# Reading a nanobody interface with a FeoA-like protein

Our target is a ferrous iron transporter FeoA-like domain-containing protein from Methanosarcinaceae.

Target sequence: MIAENSHLSLNPSLKTTTLSSMEPKKAGKISHLETKNTGILQKLIAMGILPGMPVTLLRRSPSYLFEVDQTRYAVDREIANHIYVSY

Starting nanobody: ELQLVESGGGLVQAGGSLTVSCAASGFVDSIIIMGWSRQAPGKERELVAAISNDGIISYADTVKGRFTISRDNAKNTLYLQMNSLKPEDTAMYYCAALGLLRYGDILRLGPYWGQGTQVTVSG

Backbone model:
Amino acid sequence: MIAENSHLSLNPSLKTTTLSSMEPKKAGKISHLETKNTGILQKLIAMGILPGMPVTLLRRSPSYLFEVDQTRYAVDREIANHIYVSY
Amino acid sequence: ELQLVESGGGLVQAGGSLTVSCAASGFVDSIIIMGWSRQAPGKERELVAAISNDGIISYADTVKGRFTISRDNAKNTLYLQMNSLKPEDTAMYYCAALGLLRYGDILRLGPYWGQGTQVTVSG
């Protein structure tokens, strides 16, 4: 099964975008975290915002409100730019 | 690229014990978290146990006190010792890892999965 393997986690028809560019109210999955900032990476890990978790962006304003595995978070654009999602 | 290979699954009677293992091989700069998930027929995959590179361990409530996760850092091998097994523990058990790769000054944390090993608890 293509979706059951890590090198196959990217379905050929799926696209990866940042959380900040995600379409609101659309369900996705966190594909990876990518940043130059070790502190942001450590914060996301501690919050439980991890690759493989389901994610839905709820709104973009006044902050990025999103849900990961039934927990809601609000972050600014700087943080949202480091979270990559696929759907 | 990092590859994960599970082994040790099989058939065991209720109340029995079984240990599954996961060998990590290939390339990644570091493995930040390793863990086990499981998927029973008709159910969603659920996290069973995880261990961070700092040694922080977590378990699902349904397995606490019965399952023990451990890691051999020298061999990059992950173990799940399962005791007091119940029929509801029957599932495909998947090894998972969050691997860190460095591209110049950029850090990327991404997931890796094994193919799974079947654990069947009868009786």

Numbering runs sequentially along each chain, not by an antibody scheme. The target site combines a strand from Ser31 to Thr35, the adjoining loop residue Lys36, a helix bearing Thr38, Leu41 and Ile45, and a loop with Leu50 and Pro51. The nanobody meets it mainly through CDR3, its third binding loop.

All structures and outcomes here come from computer prediction, not from measurement. Each step makes mutations in the best design so far, which we call the reference, and is judged against it.

## Step 1: Asp105 to Gly, Leu109 to Phe, Gly110 to Ile

We begin in CDR3. Asp105 forms a salt bridge with target Lys36, while Gly110 grazes target Ser31, His32 and Pro51. Leu109 hydrogen-bonds backbone to backbone with target Leu33 and nestles among Leu33, Leu41, Ile45 and Pro51.

Predicted binding is far weaker, and no reliable pose emerges. Two bulkier side chains may crowd the site, though the missing charge could also matter.

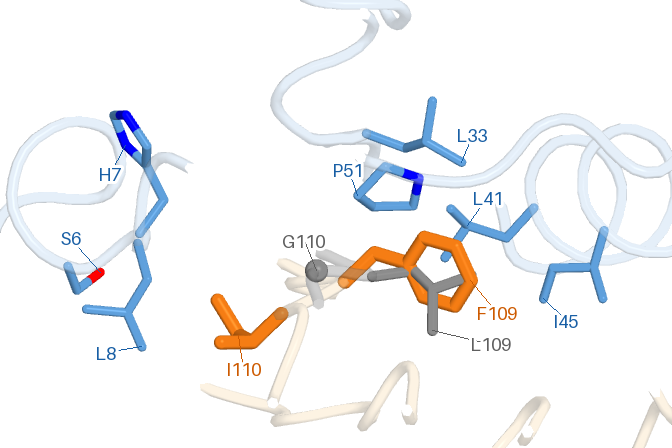
Leu109 to Phe and Gly110 to Ile near target Leu33, Leu41, Ile45 and Pro51, with old side chains gray, new ones orange and target residues blue. In every panel, a dashed line is a polar contact in that particular model; the text goes by what most predictions agree on, which may be fewer bonds.

## Step 2: Leu109 to Ser, Pro111 to Leu

Leu109 occupies that hydrophobic patch, and nearby binder Pro111 rests against target Pro51. This pair makes predicted binding much weaker, leaving the nanobody's placement uncertain. Small, polar serine is probably a poor match for the patch, but we cannot separate the two mutations.

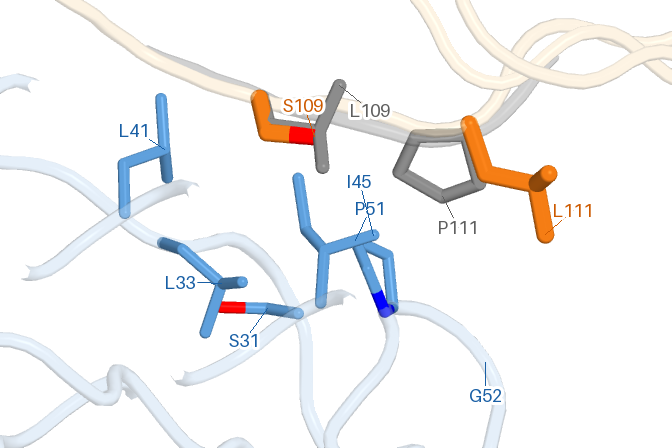
Leu109 to Ser and Pro111 to Leu, with target Leu33, Leu41, Ile45 and Pro51.

## Step 3: Leu98 to Ile, Leu107 to Asn

Now take two other CDR3 leucines. Leu98 touches target Leu50 and Pro51. Leu107 lies against Thr38 and Leu41 on the target helix and makes a backbone hydrogen bond to Thr35.

The result is far weaker predicted binding, without a dependable pose. Asparagine puts an amide where a hydrocarbon meets the helix, which plausibly costs packing, and isoleucine's different branching may add to that.

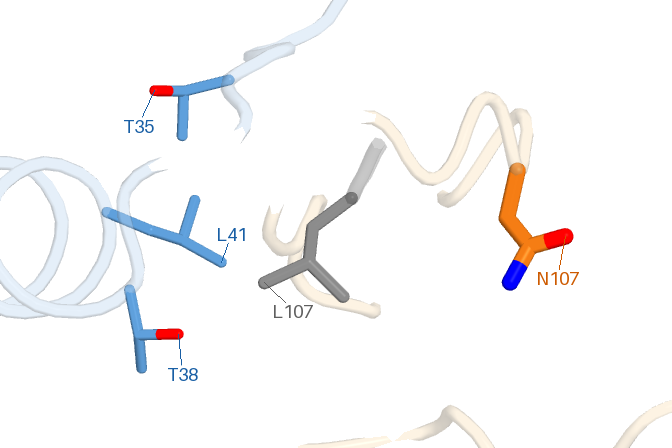
Leu107 to Asn, overlaid on the reference pose beside target Thr35, Thr38 and Leu41.

## Step 4: Ile106 to Thr, Leu109 to Val

Binder Ile106 lies along target Glu34 and Lys36, while Leu109 reaches between the target's strand and helix. Modelled binding weakens sharply, and the new contacts are uncertain. Valine is hydrophobic but may be too short for the patch; threonine also offers less nonpolar surface than isoleucine.

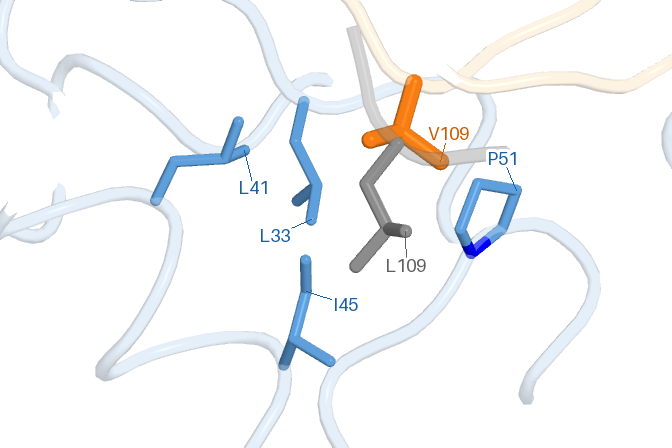
Leu109 to Val among target Leu33, Leu41, Ile45 and Pro51.

## Step 5: Leu98 to Met, Tyr112 to Ser

These sit at opposite ends of CDR3. Leu98 contacts target Leu50 and Pro51, whereas Tyr112 has no steady partner on the target.

Predicted binding is weaker. The pose moves: Met98 keeps Pro51 but loses Leu50, and binder Arg45 and Trp113 now meet target Pro12. Notice that new contacts need not mean a better interface. Lost packing or altered loop support might outweigh them.

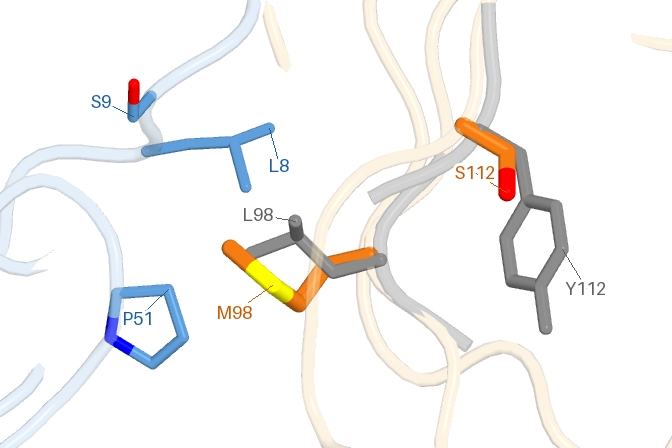
Leu98 to Met and Tyr112 to Ser near target Leu8, Ser9 and Pro51, with the old binder overlaid on the new pose.

## Step 6: Asp105 to Trp, Arg108 to Val, Leu109 to Met

Binder Arg108 lies against target His32 and hydrogen-bonds to it. Here it changes along with the salt-bridging Asp105 and the patch-filling Leu109.

We get much weaker predicted binding and no trustworthy pose. Methionine preserves hydrophobicity, but altering three contact residues together may be more than the loop can absorb.

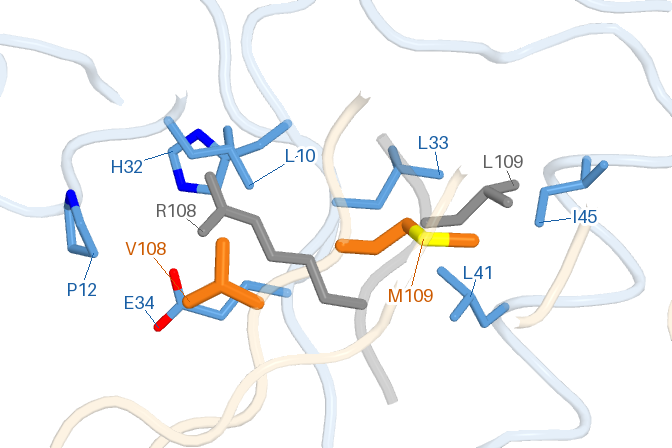
Leu109 to Met and Arg108 to Val near target His32, Leu33, Glu34, Leu41 and Ile45.

## Step 7: Val28 to Thr, Ile56 to Ser

Val28 is in CDR1 and Ile56 in CDR2, and neither touches the target consistently. Predicted binding is about the same, so the reference stays. Although the pose shifts, both polar replacements remain without steady contacts, which probably explains the tolerance.

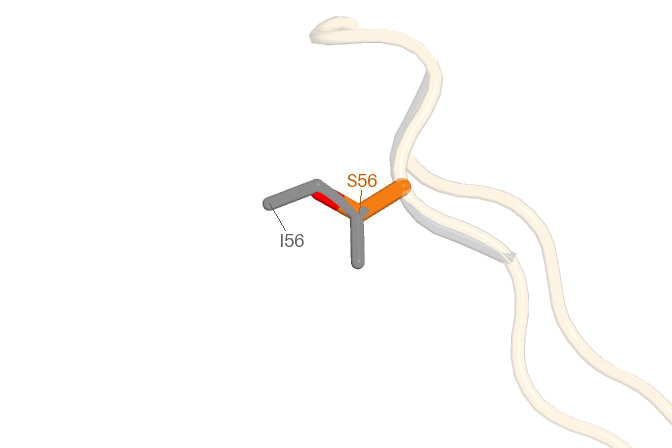
Ile56 to Ser, with the old binder overlaid on the new pose and no target residue close enough to draw.

## Step 8: Asp105 to Arg, Leu109 to Val

Back in CDR3, Asp105 pairs with target Lys36 and Leu109 fills the hydrophobic patch. Binding is predicted to be far weaker, with no clear docking arrangement. Arginine could repel the lysine, and valine, as in step 4, may lack reach.

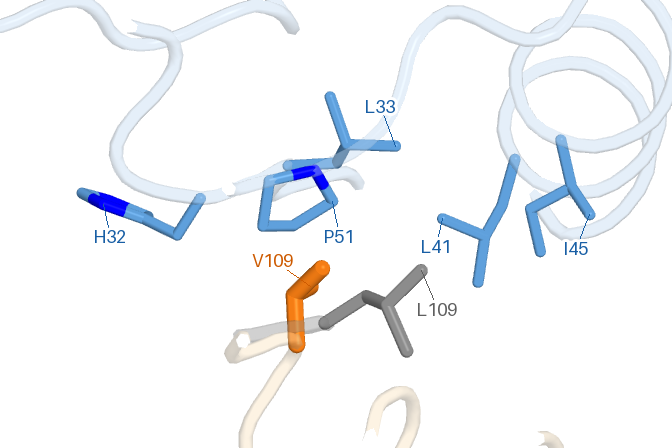
Leu109 to Val, overlaid on the reference pose near target His32, Leu33, Leu41, Ile45 and Pro51.

## Step 9: Ile32 to Leu, Leu107 to Val, Arg108 to His

Ile32 in CDR1 only brushes target Ile45. Leu107 meets the target helix, and Arg108 meets target His32.

Predicted binding comes out much weaker, and the pose is unresolved. Shortening two neighboring CDR3 side chains is a likelier cause than the peripheral CDR1 change, though this step isolates neither.

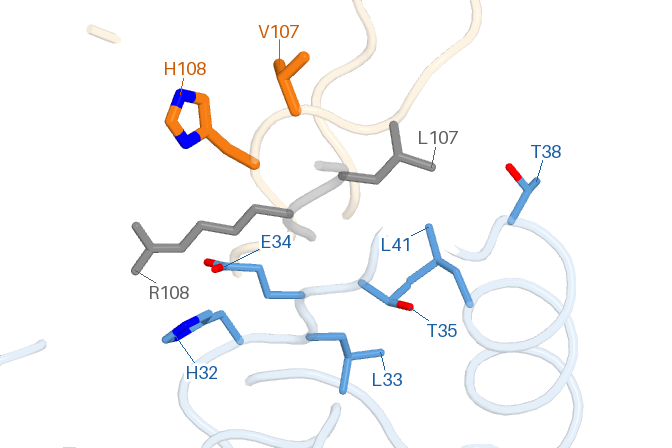
Leu107 to Val and Arg108 to His, overlaid on the reference pose beside target His32, Thr35, Thr38 and Leu41.

## Step 10: Ile33 to Phe, Arg108 to Ser, Tyr112 to Pro

Binder Ile33, also in CDR1, skims target Ile45. Arg108 engages target His32, and Tyr112 makes no lasting contact.

Together these mutations give far weaker predicted binding, with no pose we can interpret. Serine may be too short to cover His32, while proline could distort the base of CDR3.

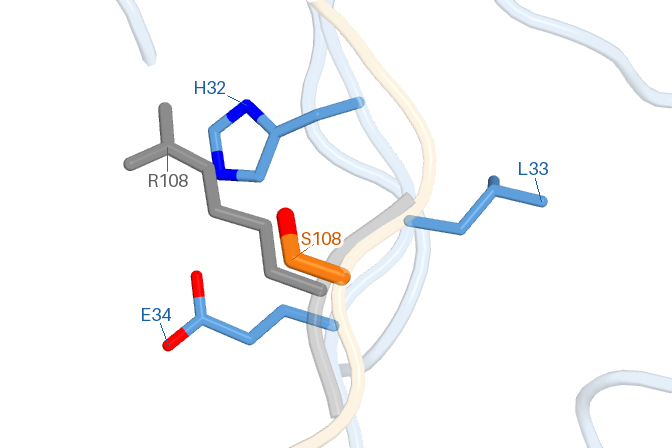
Arg108 to Ser beside target His32, Leu33 and Glu34.

## Step 11: Asp105 to Leu, Leu107 to Asn, Arg108 to Lys

On the target, these three residues contact Lys36, the helix and His32, respectively. Computed binding is much weaker, and the nanobody cannot be placed reliably. Lysine keeps the positive charge, but the other mutations plausibly mismatch their surroundings: nonpolar beside a charge, polar beside a leucine.

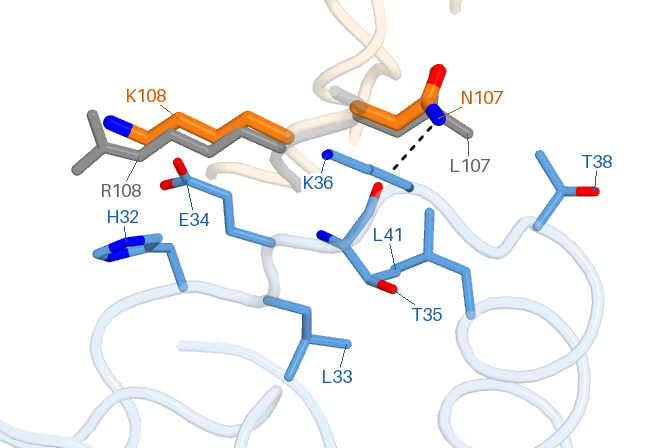
Leu107 to Asn and Arg108 to Lys near target His32, Thr35, Lys36, Thr38 and Leu41.

## Step 12: Asp105 to Glu, Arg108 to Gly, Pro111 to Gln

Here the original target partners are Lys36 for Asp105, His32 for Arg108 and Pro51 for Pro111. The prediction is far weaker binding, without a credible pose. Glutamate retains the negative charge, so suspicion falls more on glycine, which removes a packing side chain and may loosen the loop.

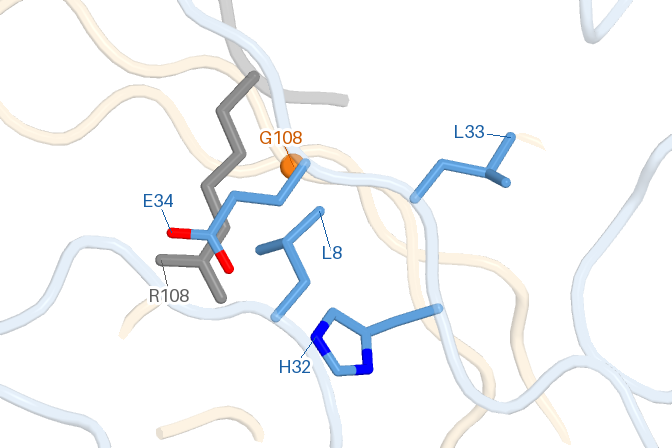
Arg108 to Gly near target Leu8, His32, Leu33 and Glu34.

## Step 13: Leu98 to Val, Asp105 to Asn, Tyr112 to Gly

Leu98 leans on target Leu50 and Pro51, Asp105 pairs with target Lys36, and Tyr112 has no stable contact. Predicted binding weakens greatly, and the geometry is uncertain. Shorter reach, a neutralized charge and a more flexible loop base could each contribute.

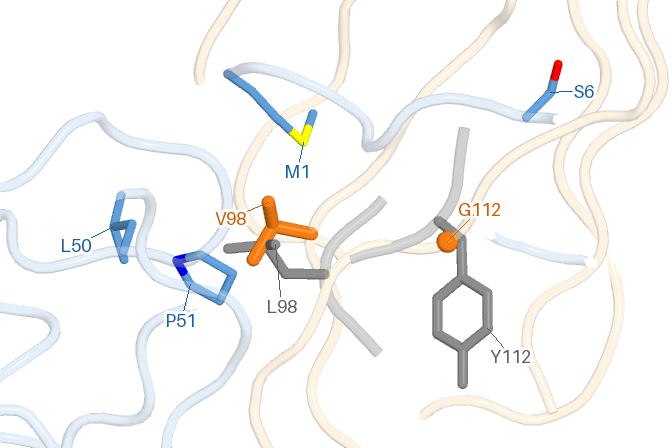
Leu98 to Val and Tyr112 to Gly near target Met1, Ser6, Leu50 and Pro51.

## Step 14: Leu100 to Tyr, Leu107 to His

Both CDR3 leucines approach target Leu41, Leu100 lightly and Leu107 closely. Predicted binding is weaker, though the drop is less severe than in the previous step. No reliable pose results, so we can only suspect that these more polar rings suit the helix less well.

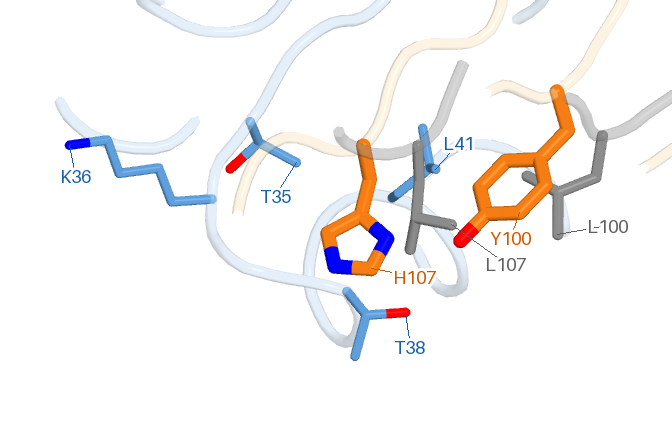
Leu107 to His and Leu100 to Tyr near target Thr35, Lys36, Thr38 and Leu41.

## Step 15: Ile32 to Leu, Tyr103 to Arg

Binder Ile32 grazes target Ile45, and Tyr103 in CDR3 has no regular target partner.

Predicted binding is stronger, and both mutations enter the new reference. The pose shifts, yet neither Leu32 nor Arg103 touches the target steadily, so their contacts do not explain the gain. Leu32 also appears in step 9, which supports our suspicion of the CDR3 changes there.

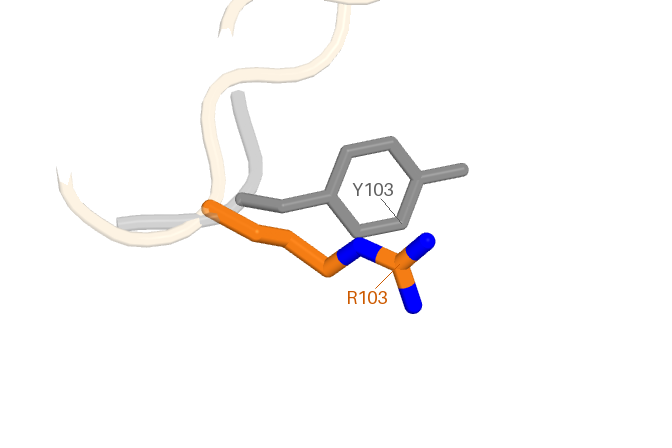
Tyr103 to Arg, with no target residue near enough to show.

## Step 16: Ser30 to Ala, Ile33 to Thr, Pro111 to Leu

In this reference, Ser30 in CDR1 lacks a steady contact, Ile33 rests on target Ile2, and Pro111 meets target Pro51.

The combination strengthens predicted binding, and we carry all three forward. In the shifted pose, Ala30 and Thr33 make no consistent contact, while Leu111 lies against Pro51. Leucine may fit that ring better, but no single mutation can claim the gain. Its acceptance here points toward Ser109 as the problem in step 2.

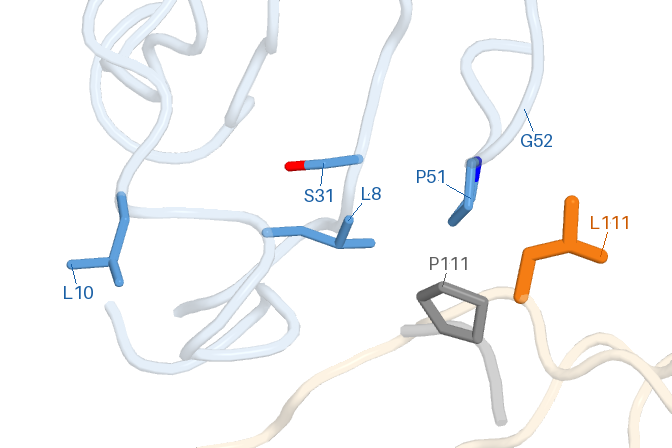
Pro111 to Leu near target Leu8, Leu10, Ser31, Pro51 and Gly52.

## Step 17: Asp105 to Asn, Leu109 to Ala

Asp105 still bridges to target Lys36, and Leu109 now sits against target Leu33, Ile45 and Pro51.

Predicted binding is far weaker, so we keep the reference. Asn105 touches Lys36 without a salt bridge. Ala109 retains the backbone hydrogen bond and packing with Leu33, but loses Ile45 and Pro51. Backbone pairing apparently cannot make up for these side-chain losses.

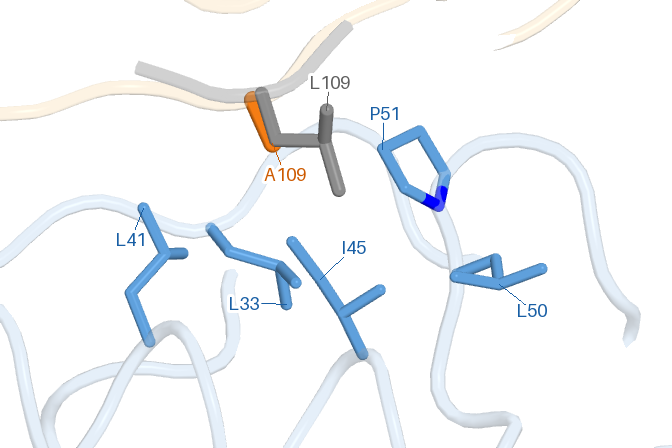
Leu109 to Ala among target Leu33, Leu41, Ile45, Leu50 and Pro51.

## Step 18: Ser52 to Lys, Gly110 to Ala

Ser52 in CDR2 has no steady target contact, and Gly110 brushes target Ser31, His32 and Pro51.

Predicted binding is essentially unchanged, and neither mutation is kept. Lys52 finds no steady partner, and Ala110 makes the same light contacts. The pose shifts and binder Arg108 loses its hydrogen bond to His32, suggesting that this bond is not essential.

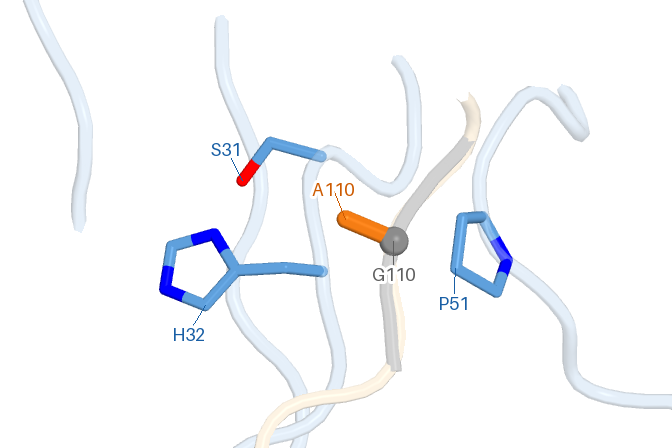
Gly110 to Ala near target Ser31, His32 and Pro51, with the old binder overlaid on the new pose.

## The final design and what the target wants

The best design comes from step 16 and carries Ser30 to Ala, Ile32 to Leu, Ile33 to Thr, Tyr103 to Arg and Pro111 to Leu. Its predicted binding is far stronger than the starting nanobody's, with moderate confidence in the modelled interface.

Final sequence: ELQLVESGGGLVQAGGSLTVSCAASGFVDAILTMGWSRQAPGKERELVAAISNDGIISYADTVKGRFTISRDNAKNTLYLQMNSLKPEDTAMYYCAALGLLRRGDILRLGLYWGQGTQVTVSG

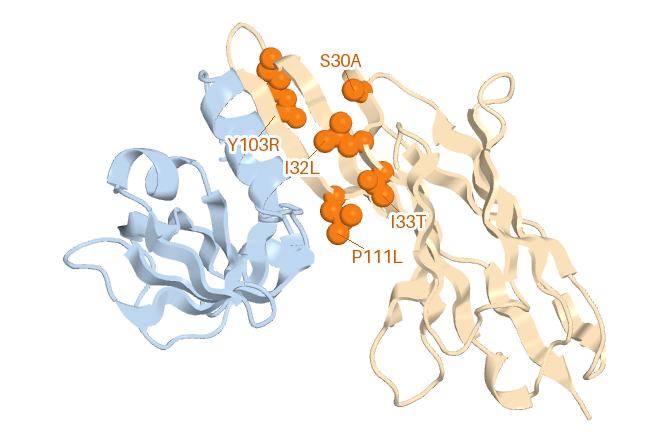
The whole final complex, with the target pale blue, the binder pale orange and side chains that differ from the start as orange spheres.

The predictions favor a CDR3 that pairs with the target strand through its backbone, Leu107 with target Thr35 and Leu109 with target Leu33. They favor leucine at both binder positions, the first against target Thr38 and Leu41, the second against Leu33, Ile45 and Pro51. Binder Leu98 and Leu111 add hydrophobic cover on Pro51. Along the polar edge, the favored design sets acidic Asp105 against target Lys36, Ile106 along Glu34 and Lys36, and the long Arg108 against His32.

The predictions disfavor combinations that shrink, enlarge or add polarity to Leu107 and Leu109, remove the charge of Asp105, or shorten Arg108. Because mutations always come in groups here, each individual preference is an inference. The room for variation appears to lie around this core, in CDR1, CDR2 and binder positions 103 and 111.